# Stepwise mutation of a nanobody against archaeal Rpo11

The target was Rpo11, a subunit of DNA-directed RNA polymerase from a Thermoproteota archaeon. The site comprised β-strand residues, a neighbouring helix with both charged and nonpolar side chains, and a loop aspartate.

Target sequence: MEIIVKERTENSLLLTFKGIDLGFLYLLARELLENKNVTNAWARKPHFLIDEVEFFIATKEEDPLKIIDEKIKEIQNKFLKLKKDIEKIAKI

Starting nanobody sequence: QVQLQESGGGLVQAGGSLRLSCAASGSISGIKIMGWYRQAPGKQRELLASILSFGITLYADSVKDRFTISRDNAKNTVYLQINSLKPEDTAVYYCNSYALLSSGTIGRYWGQGTQVTVSS

Predicted starting complex, target first:
């Protein structure tokens, strides 16, 4: 997976992803929008034949990189909990 | 209080390589995000590469194929391998970090910078 910073300001970040499905970035954008400091977030695939997904985040005051990093940790913890709960079921 | 110290800059001929290092010290409970920026004379400081707390890396489009960021969490040190250097890469290179202080506060810190000069 490759992540390229296309544009960055103090409160906005435009990224291009290669090697990831649009659906995962939709999840990330939805999760980021739950944060009050996030004013906008979206993902789009500019061309269906190109391995490229664009991702945008804008914030009020905090650095978008800091907010993304915190949200990825939250999502990871949710998946770790899900894994543990499924493992309990599978050991029946 | 956190201090960042860059090293590894210098004069290099075009096509050459350098490895920049940035060590974090002080009253730190943890390092969250580390990154490299540069500023050429008369230009704005620009992000080159960043490494997030889980090891996810991001690169500016201008350097994606030539620069590699890495981190040694045990040493609180981030590295930037800069290859195939061009005269337009001449700038002061700055390290930046978000660090969790012993007080529980997250602060953003900058190093003093290290000069990279690429001759033709």
């Amino acid at each position: 997976m490759e992540i390229i910073v296309k544009e960055r300001t103090e409160n906005s970040l435009l990224l291009t992803f290669k090697g990831i499905d649009l659906g995962f970035l939709y999840l990330l954008a939805r999760e980021l929008l739950e944060n009050k400091n996030v004013t906008n977030a979206w993902a789009r695939k500019p061309h269906f034949l190109i391995d490229e997904v664009e991702f945008f985040i804008a914030t009020k005051e905090e650095d978008p990189l800091k907010i993304i990093d915190e949200k990825i940790k939250e999502i990871q913890n949710k998946f770790l909990k899900l894994k543990k709960d499924i493992e309990k079921i599978a050991k029946i | 209080q956190v201090q960042l110290q860059e090293s590894g800059g210098g004069l290099v001929q075009a096509g050459g390589s350098l490895r920049l290092s940035c060590a974090a010290s002080g009253s730190i409970s943890g390092i969250k995000i580390m990154g490299w920026y540069r500023q050429a004379p008369g230009k704005q400081r620009e992000l080159l590469a960043s490494i997030l707390s889980f090891g996810i890396t991001l690169y500016a489009d201008s350097v994606k194929d030539r620069f590699t960021i890495s981190r040694d969490n045990a040493k609180n040190t981030v590295y930037l391998q800069i290859n195939s250097l061009k005269p337009e890469d001449t700038a002061v290179y700055y390290c930046n970090s978000y660090a969790l202080l012993s007080s529980g506060t997250i602060g953003r810190y900058w190093g003093q910078g290290t000069q990279v000069t690429v001759s033709s």

All structures and effects on binding described here were computed, and none was measured. Residues are numbered sequentially along each chain, not by an antibody scheme.

In the starting model, nanobody Tyr59 and Asp61 formed backbone hydrogen bonds with the target strand carrying Ile3 and Val5. Nanobody Ile33, Ser53 and Phe54 met the helix, while CDR3 reached target Asp63. Each mutant was made from, and compared with, the best design so far, termed the working design.

## 1. G30E and T57R

Gly30 in CDR1 had no steady target contact, and Thr57 in CDR2 only grazed target Ile3. Predicted binding was improved, and both mutations entered the working design. Glu30 formed a salt bridge with target Lys73, whereas Arg57 remained marginal. The new charge pair was the likelier cause, although this mutant did not separate the two changes.

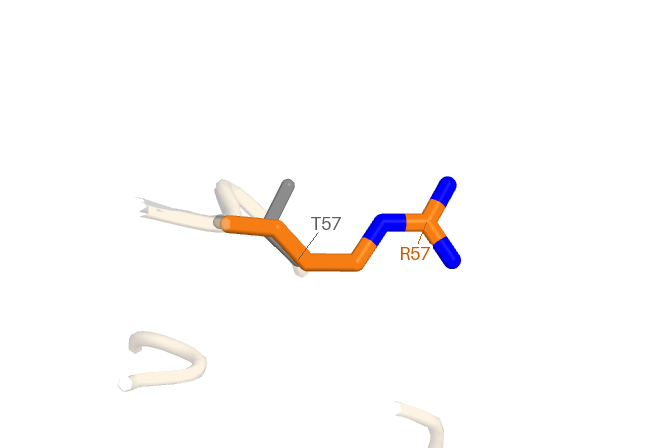
T57R, with the old side chain gray and the new one orange; target residues, blue in close-ups, are too distant to appear here. These views use one predicted model apiece and draw its polar contacts as dashes; the discussion ignores those that don't recur across predictions.

## 2. F54Y and R57K

In CDR2, Phe54 rested against target Ile72, and Arg57 brushed target Ile3. The pair greatly reduced predicted binding and was discarded. No reliable pose was obtained. An added hydroxyl may have been poorly accommodated beside the nonpolar Ile72, but an effect of Lys57 could not be excluded.

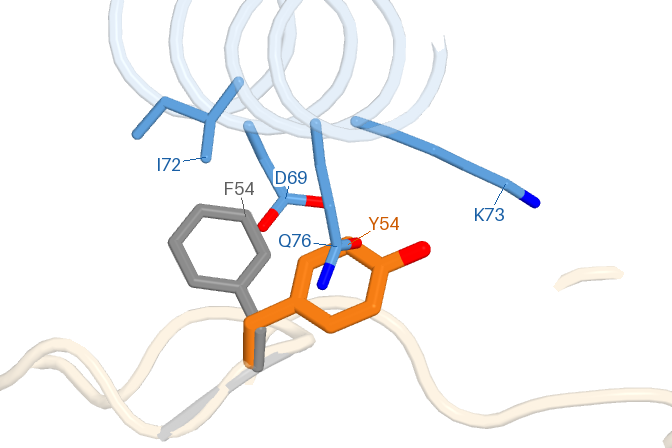
F54Y with target Asp69, Ile72, Lys73 and Gln76.

## 3. R108G

Arg108 in CDR3 formed a salt bridge with target Asp63 and lay near the like charge of target Arg8. With glycine in its place, predicted binding was sharply reduced, so arginine was retained. The complex could not be modelled confidently, leaving the cause uncertain. Besides removing a side chain, glycine frees the backbone, which may have loosened CDR3.

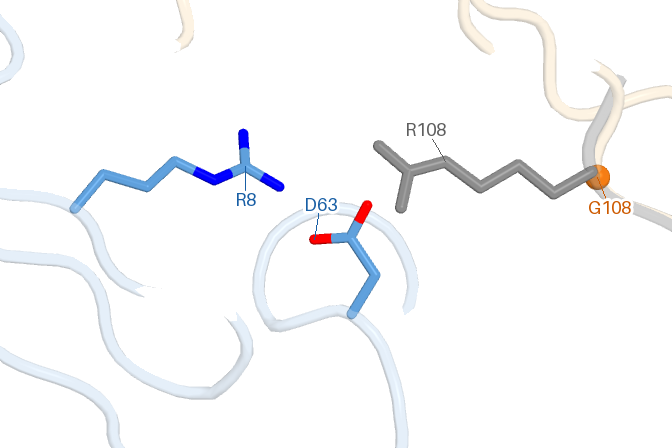
R108G with target Arg8 and Asp63.

## 4. K32L and R108Q

Lys32 in CDR1 sat near the positive charge of target Lys73, while nanobody Arg108 paired with target Asp63. Predicted binding was essentially unchanged, and neither mutation was kept. Leu32 lightly touched target Asp69 and Lys73, and Gln108 had no persistent contact. The salt bridge thus appeared dispensable, unless relief of like-charge repulsion had offset its loss.

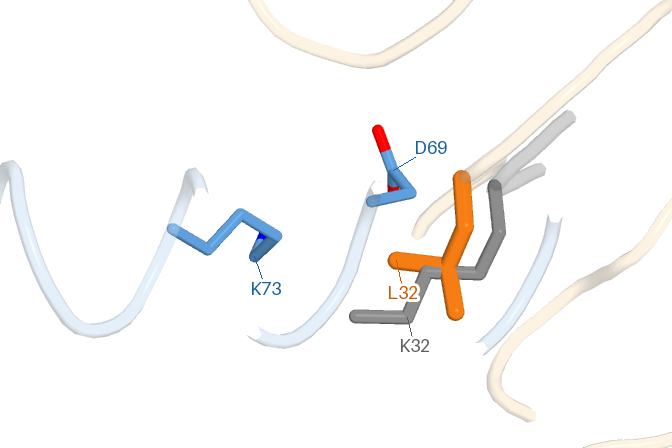
K32L with target Asp69 and Lys73.

## 5. F54L

The ring of Phe54 in CDR2 lay against Ile72 of the target helix. Leucine greatly improved predicted binding and joined the working design. Leu54 packed against target Ile72, Lys73 and Gln76, and nanobody Ile56 gained contact with Ile72. The smaller, branched side chain probably fitted the helix surface better, covering the nonpolar stems of its lysine and glutamine as well as the isoleucine.

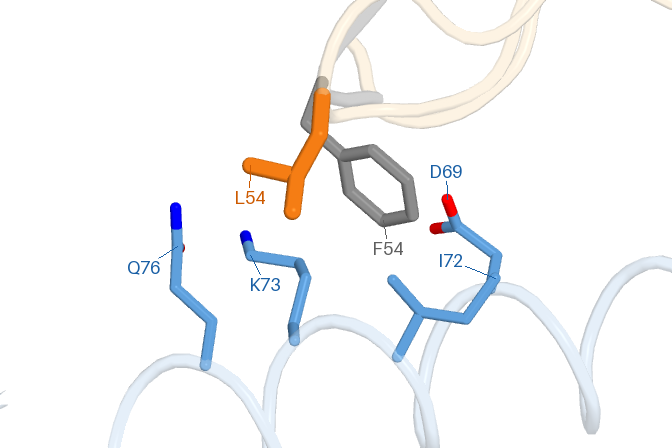
F54L with target Asp69, Ile72, Lys73 and Gln76.

## 6. R57T

This mutation restored the original threonine in CDR2, where Arg57 scarcely reached target Ile3. Predicted binding was about the same, and Arg57 stayed. Thr57 made equally slight contact. The indifference of this position suggested that G30E had supplied the gain in mutant 1.

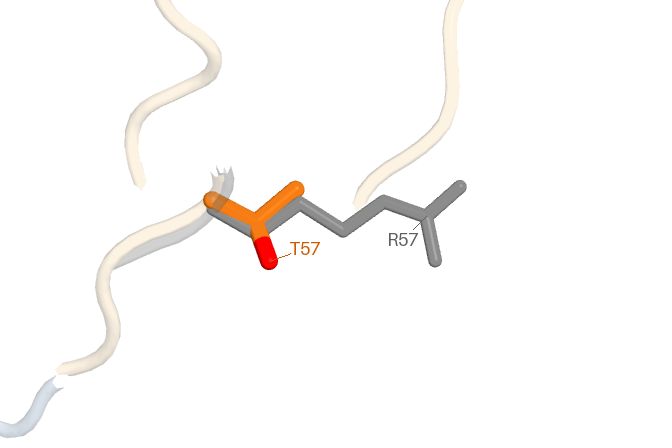
R57T, with no target residue near enough to be drawn.

## 7. S29F and R57T

Ser29 in CDR1 lacked a stable target contact, and nanobody Arg57 only skimmed target Ile3. Replacing both left predicted binding effectively unchanged, and the working design stood. Phe29 found no partner, while Thr57 remained peripheral. The added ring presumably had no target surface to bury itself against.

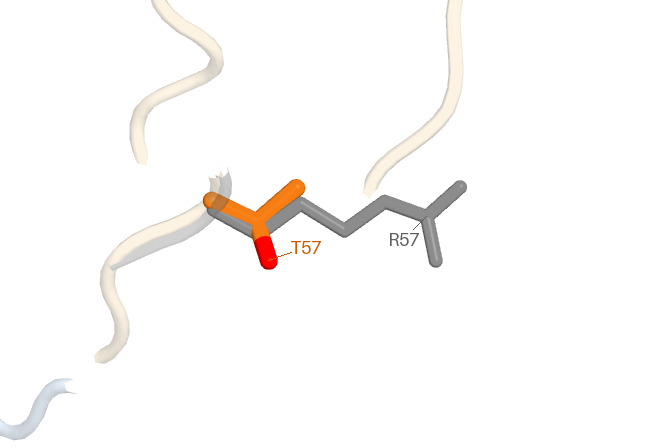
R57T in mutant 7, with no target residue in drawing range.

## 8. I31V and R57T

Ile31 in CDR1, which did not consistently touch the target, was shortened alongside the reversion of Arg57, at the fringe of target Ile3. No appreciable change in predicted binding followed, and neither mutation was adopted. Val31 and Thr57 engaged the target no more than their predecessors. Elsewhere, nanobody Ile33 gained packing against target Lys66, and nanobody Asp61 lost packing against target Lys6, with no evident net effect.

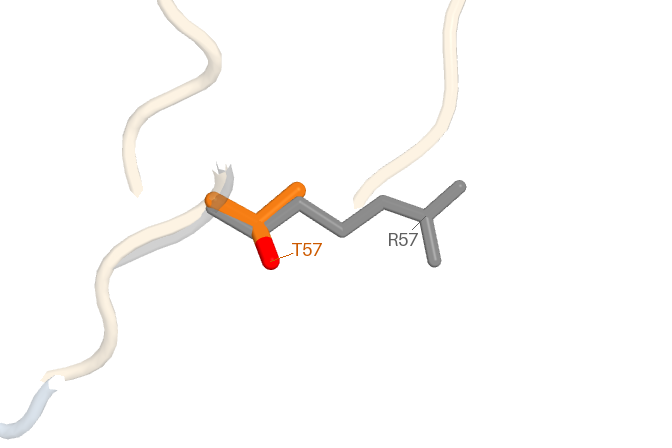
R57T in mutant 8, with no target residue close enough to show.

## 9. S53Y and L58V

In CDR2, Ser53 made backbone and side-chain hydrogen bonds to target Asp69, and Leu58 covered target Ile3, Val5 and Leu15. Predicted binding was strongly reduced, and the mutant was set aside.

Tyr53 kept the backbone bond, packed against target Ile72, Lys73 and Gln76, and hydrogen-bonded to Gln76. However, the second bond to Asp69 was gone, Val58 reached only Ile3, and nanobody Leu54 lost its packing against Lys73. The tyrosine may have competed with Leu54 for the same surface, though either mutation could have been responsible.

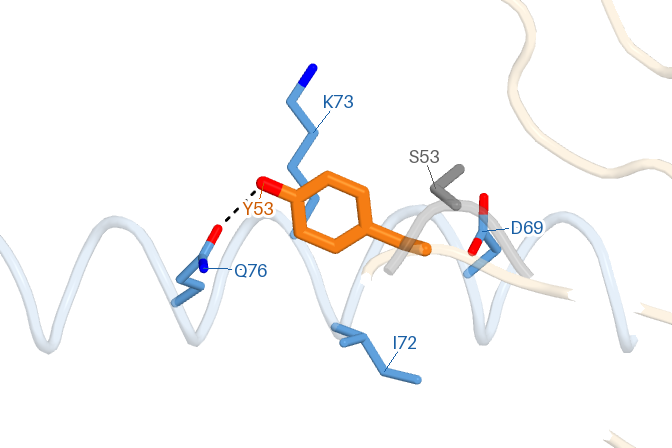
S53Y with target Asp69, Ile72, Lys73 and Gln76.

## 10. S29F and R108Q

Nanobody Ser29 had no regular partner, whereas Arg108 bridged to target Asp63 close to target Arg8. Predicted binding was practically unaltered, and the pair was not carried forward. Phe29 remained unengaged, Gln108 grazed Asp63, and framework Tyr37 gained a hydrogen bond to Arg8. A neutral side chain at position 108 may have given up attraction and repulsion in similar measure.

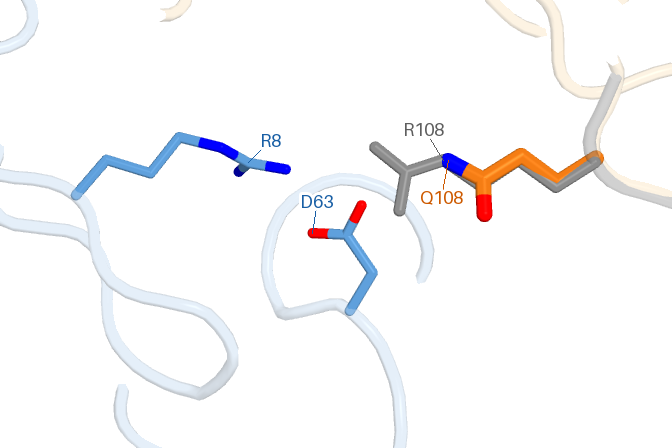
R108Q with target Arg8 and Asp63.

## 11. S50L and S53W

Two CDR2 serines were enlarged: Ser50, which just reached target Leu65, and Ser53, which hydrogen-bonded to target Asp69. A large reduction in predicted binding resulted, and both serines were retained. The mutant could not be placed on the target with confidence. Crowding and loss of the Ser53 hydroxyl were plausible causes, but the two mutations were not tested separately.

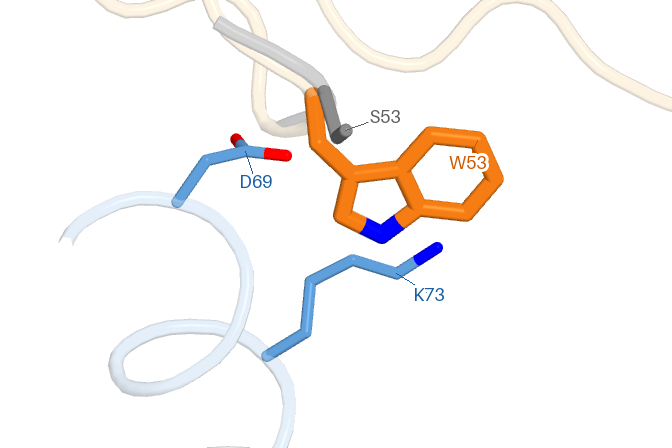
S53W, with the mutant laid onto the earlier design's pose, beside target Asp69 and Lys73.

## 12. I31V

Ile31 in CDR1, without a steady target contact, was mutated alone. Predicted binding was virtually unchanged, so isoleucine remained. Val31 likewise made no lasting contact, and the missing methyl group apparently mattered little to the interface.

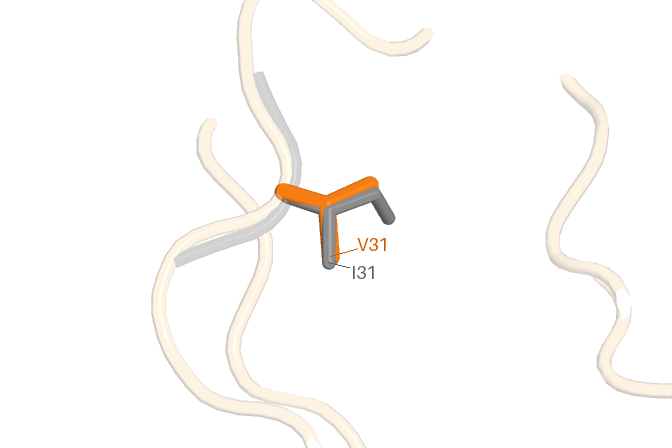
I31V, with no target residue near enough to be drawn.

## 13. S53N and L58P

These CDR2 mutations replaced Ser53, the partner of target Asp69, and Leu58, which sat on target Ile3, Val5 and Leu15. Together they severely reduced predicted binding and were dropped. No dependable pose emerged. Proline restricts the backbone and may have disturbed the strand pairing of adjacent nanobody Tyr59. Asparagine may also have failed to reproduce serine's hydrogen-bond geometry.

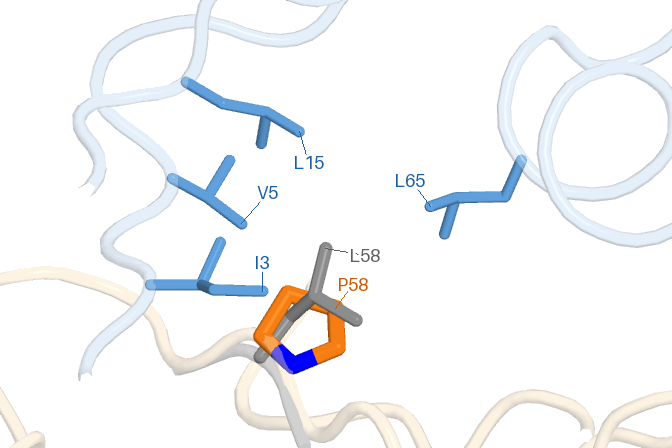
L58P with target Ile3, Val5, Leu15 and Leu65.

## 14. Y98H and I106H

In CDR3, Tyr98 hydrogen-bonded to target Asp63 and packed against it and target Lys66, while Ile106 brushed target Lys66 and Glu70. Predicted binding stayed about level, and the working design was kept. His98 reproduced the tyrosine's contacts, suggesting that another polar ring could serve, whereas His106 had no steady contact. Framework Tyr37 and Leu47 gained contacts with target Arg8 and Val5, respectively, and nanobody Leu52 lost its packing against target Asp69.

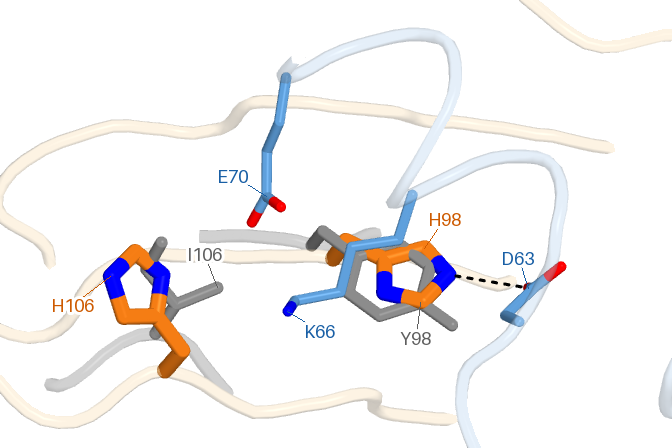
Y98H and I106H with target Asp63, Lys66 and Glu70.

## 15. L58I and Y59M

Leu58 in CDR2 contacted target Ile3, Val5 and Leu15, and its neighbour Tyr59 paired with the backbone of Ile3 and Val5. Predicted binding was largely unchanged, and neither mutation was taken up. Met59 preserved the pairing, as expected for bonds made by the main chain. Ile58 packed only against Ile3, and nanobody Lys64 came near the like charge of target Lys6. Since Val58 had lost the same contacts, that loss alone seemed insufficient to explain mutant 9.

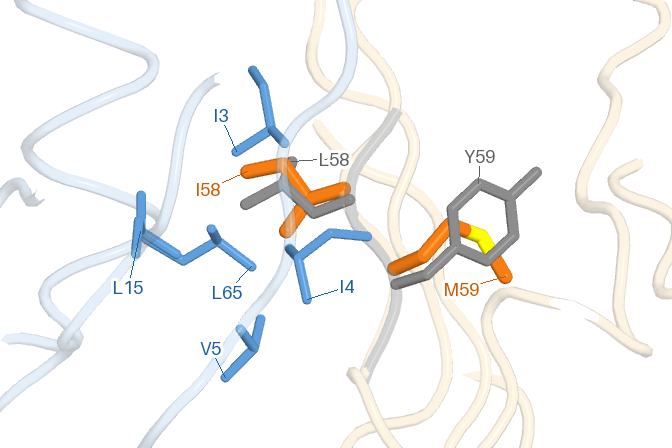
L58I and Y59M with target Ile3, Ile4, Val5, Leu15 and Leu65.

## 16. L54S and Y59W

In CDR2, Leu54 lay across target Ile72, Lys73 and Gln76, while Tyr59 paired with the target strand. Predicted binding was greatly reduced, and the mutant was rejected. Trp59 maintained the backbone bonds, but Ser54 made only glancing contact with the helix. Nanobody Glu30 lost its salt bridge to Lys73, and nanobody Lys32 no longer lay near that residue, although framework Tyr37 gained a hydrogen bond to target Arg8. Loss of nonpolar packing at position 54 was the likelier cause, but it was not isolated.

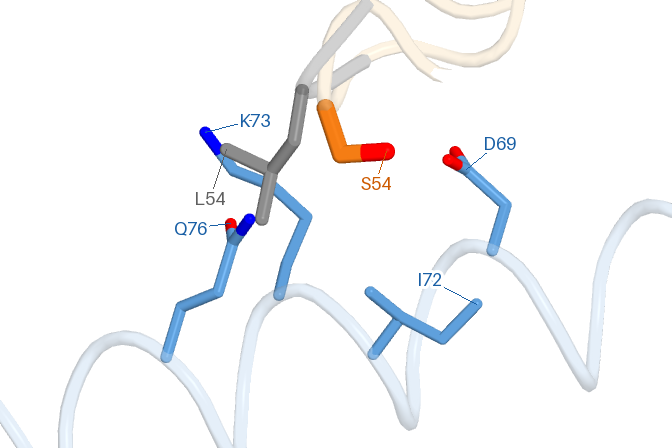
L54S with target Asp69, Ile72, Lys73 and Gln76.

## 17. R108Q

Arg108 in CDR3, paired with target Asp63 and close to target Arg8, was replaced by glutamine alone. This left predicted binding essentially unchanged, and arginine was kept. Gln108 made only faint contact with Asp63. The salt bridge was therefore not required in the model, which pointed to something particular to glycine, perhaps its flexibility, in mutant 3.

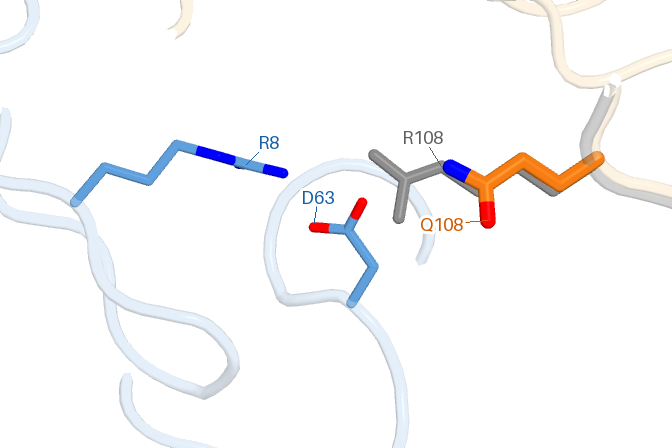
The single mutation R108Q with target Arg8 and Asp63.

## Resulting design and preferences of the site

The best design overall carried G30E, F54L and T57R. Its predicted binding was greatly improved over that of the starting nanobody, and its interface was modelled with confidence.

Final nanobody sequence: QVQLQESGGGLVQAGGSLRLSCAASGSISEIKIMGWYRQAPGKQRELLASILSLGIRLYADSVKDRFTISRDNAKNTVYLQINSLKPEDTAVYYCNSYALLSSGTIGRYWGQGTQVTVSS

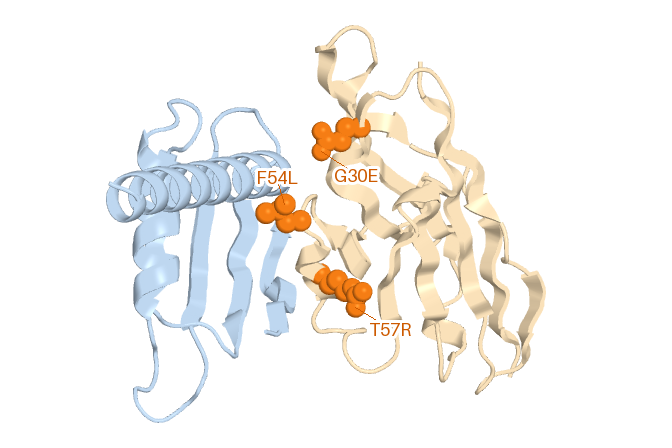
The whole final complex, with the target pale blue, the nanobody pale orange and side chains that differ from the start as orange spheres.

At the target helix, the predictions favored a medium-sized aliphatic side chain at nanobody position 54, where leucine against target Ile72, Lys73 and Gln76 gave the clearest gain. They also favored glutamate at position 30, opposite Lys73, and a small hydrogen-bonding serine at position 53, opposite target Asp69, although both preferences were inferred from double mutants. Nanobody Ile33, Leu52 and Ile56 supplied the surrounding nonpolar packing and were not varied.

At the target strand, the favored designs kept the backbone pairing of nanobody residues 59 and 61, with leucine or isoleucine at 58 and tyrosine or methionine at 59. Nanobody Asp61, also not varied, added a salt bridge to target Lys6. Near target Asp63, tyrosine or histidine served at nanobody position 98, and arginine or glutamine at 108. Changes at nanobody positions 29, 31, 32, 57 and 106 offered no evident benefit.

The predictions disfavored glycine at 108 and, with the caveat that each came with a second mutation, tyrosine or serine at 54, larger residues at 53, and proline at 58. Overall, they favored a compact nonpolar fit against the helix, flanked by matched polar partners, over added bulk.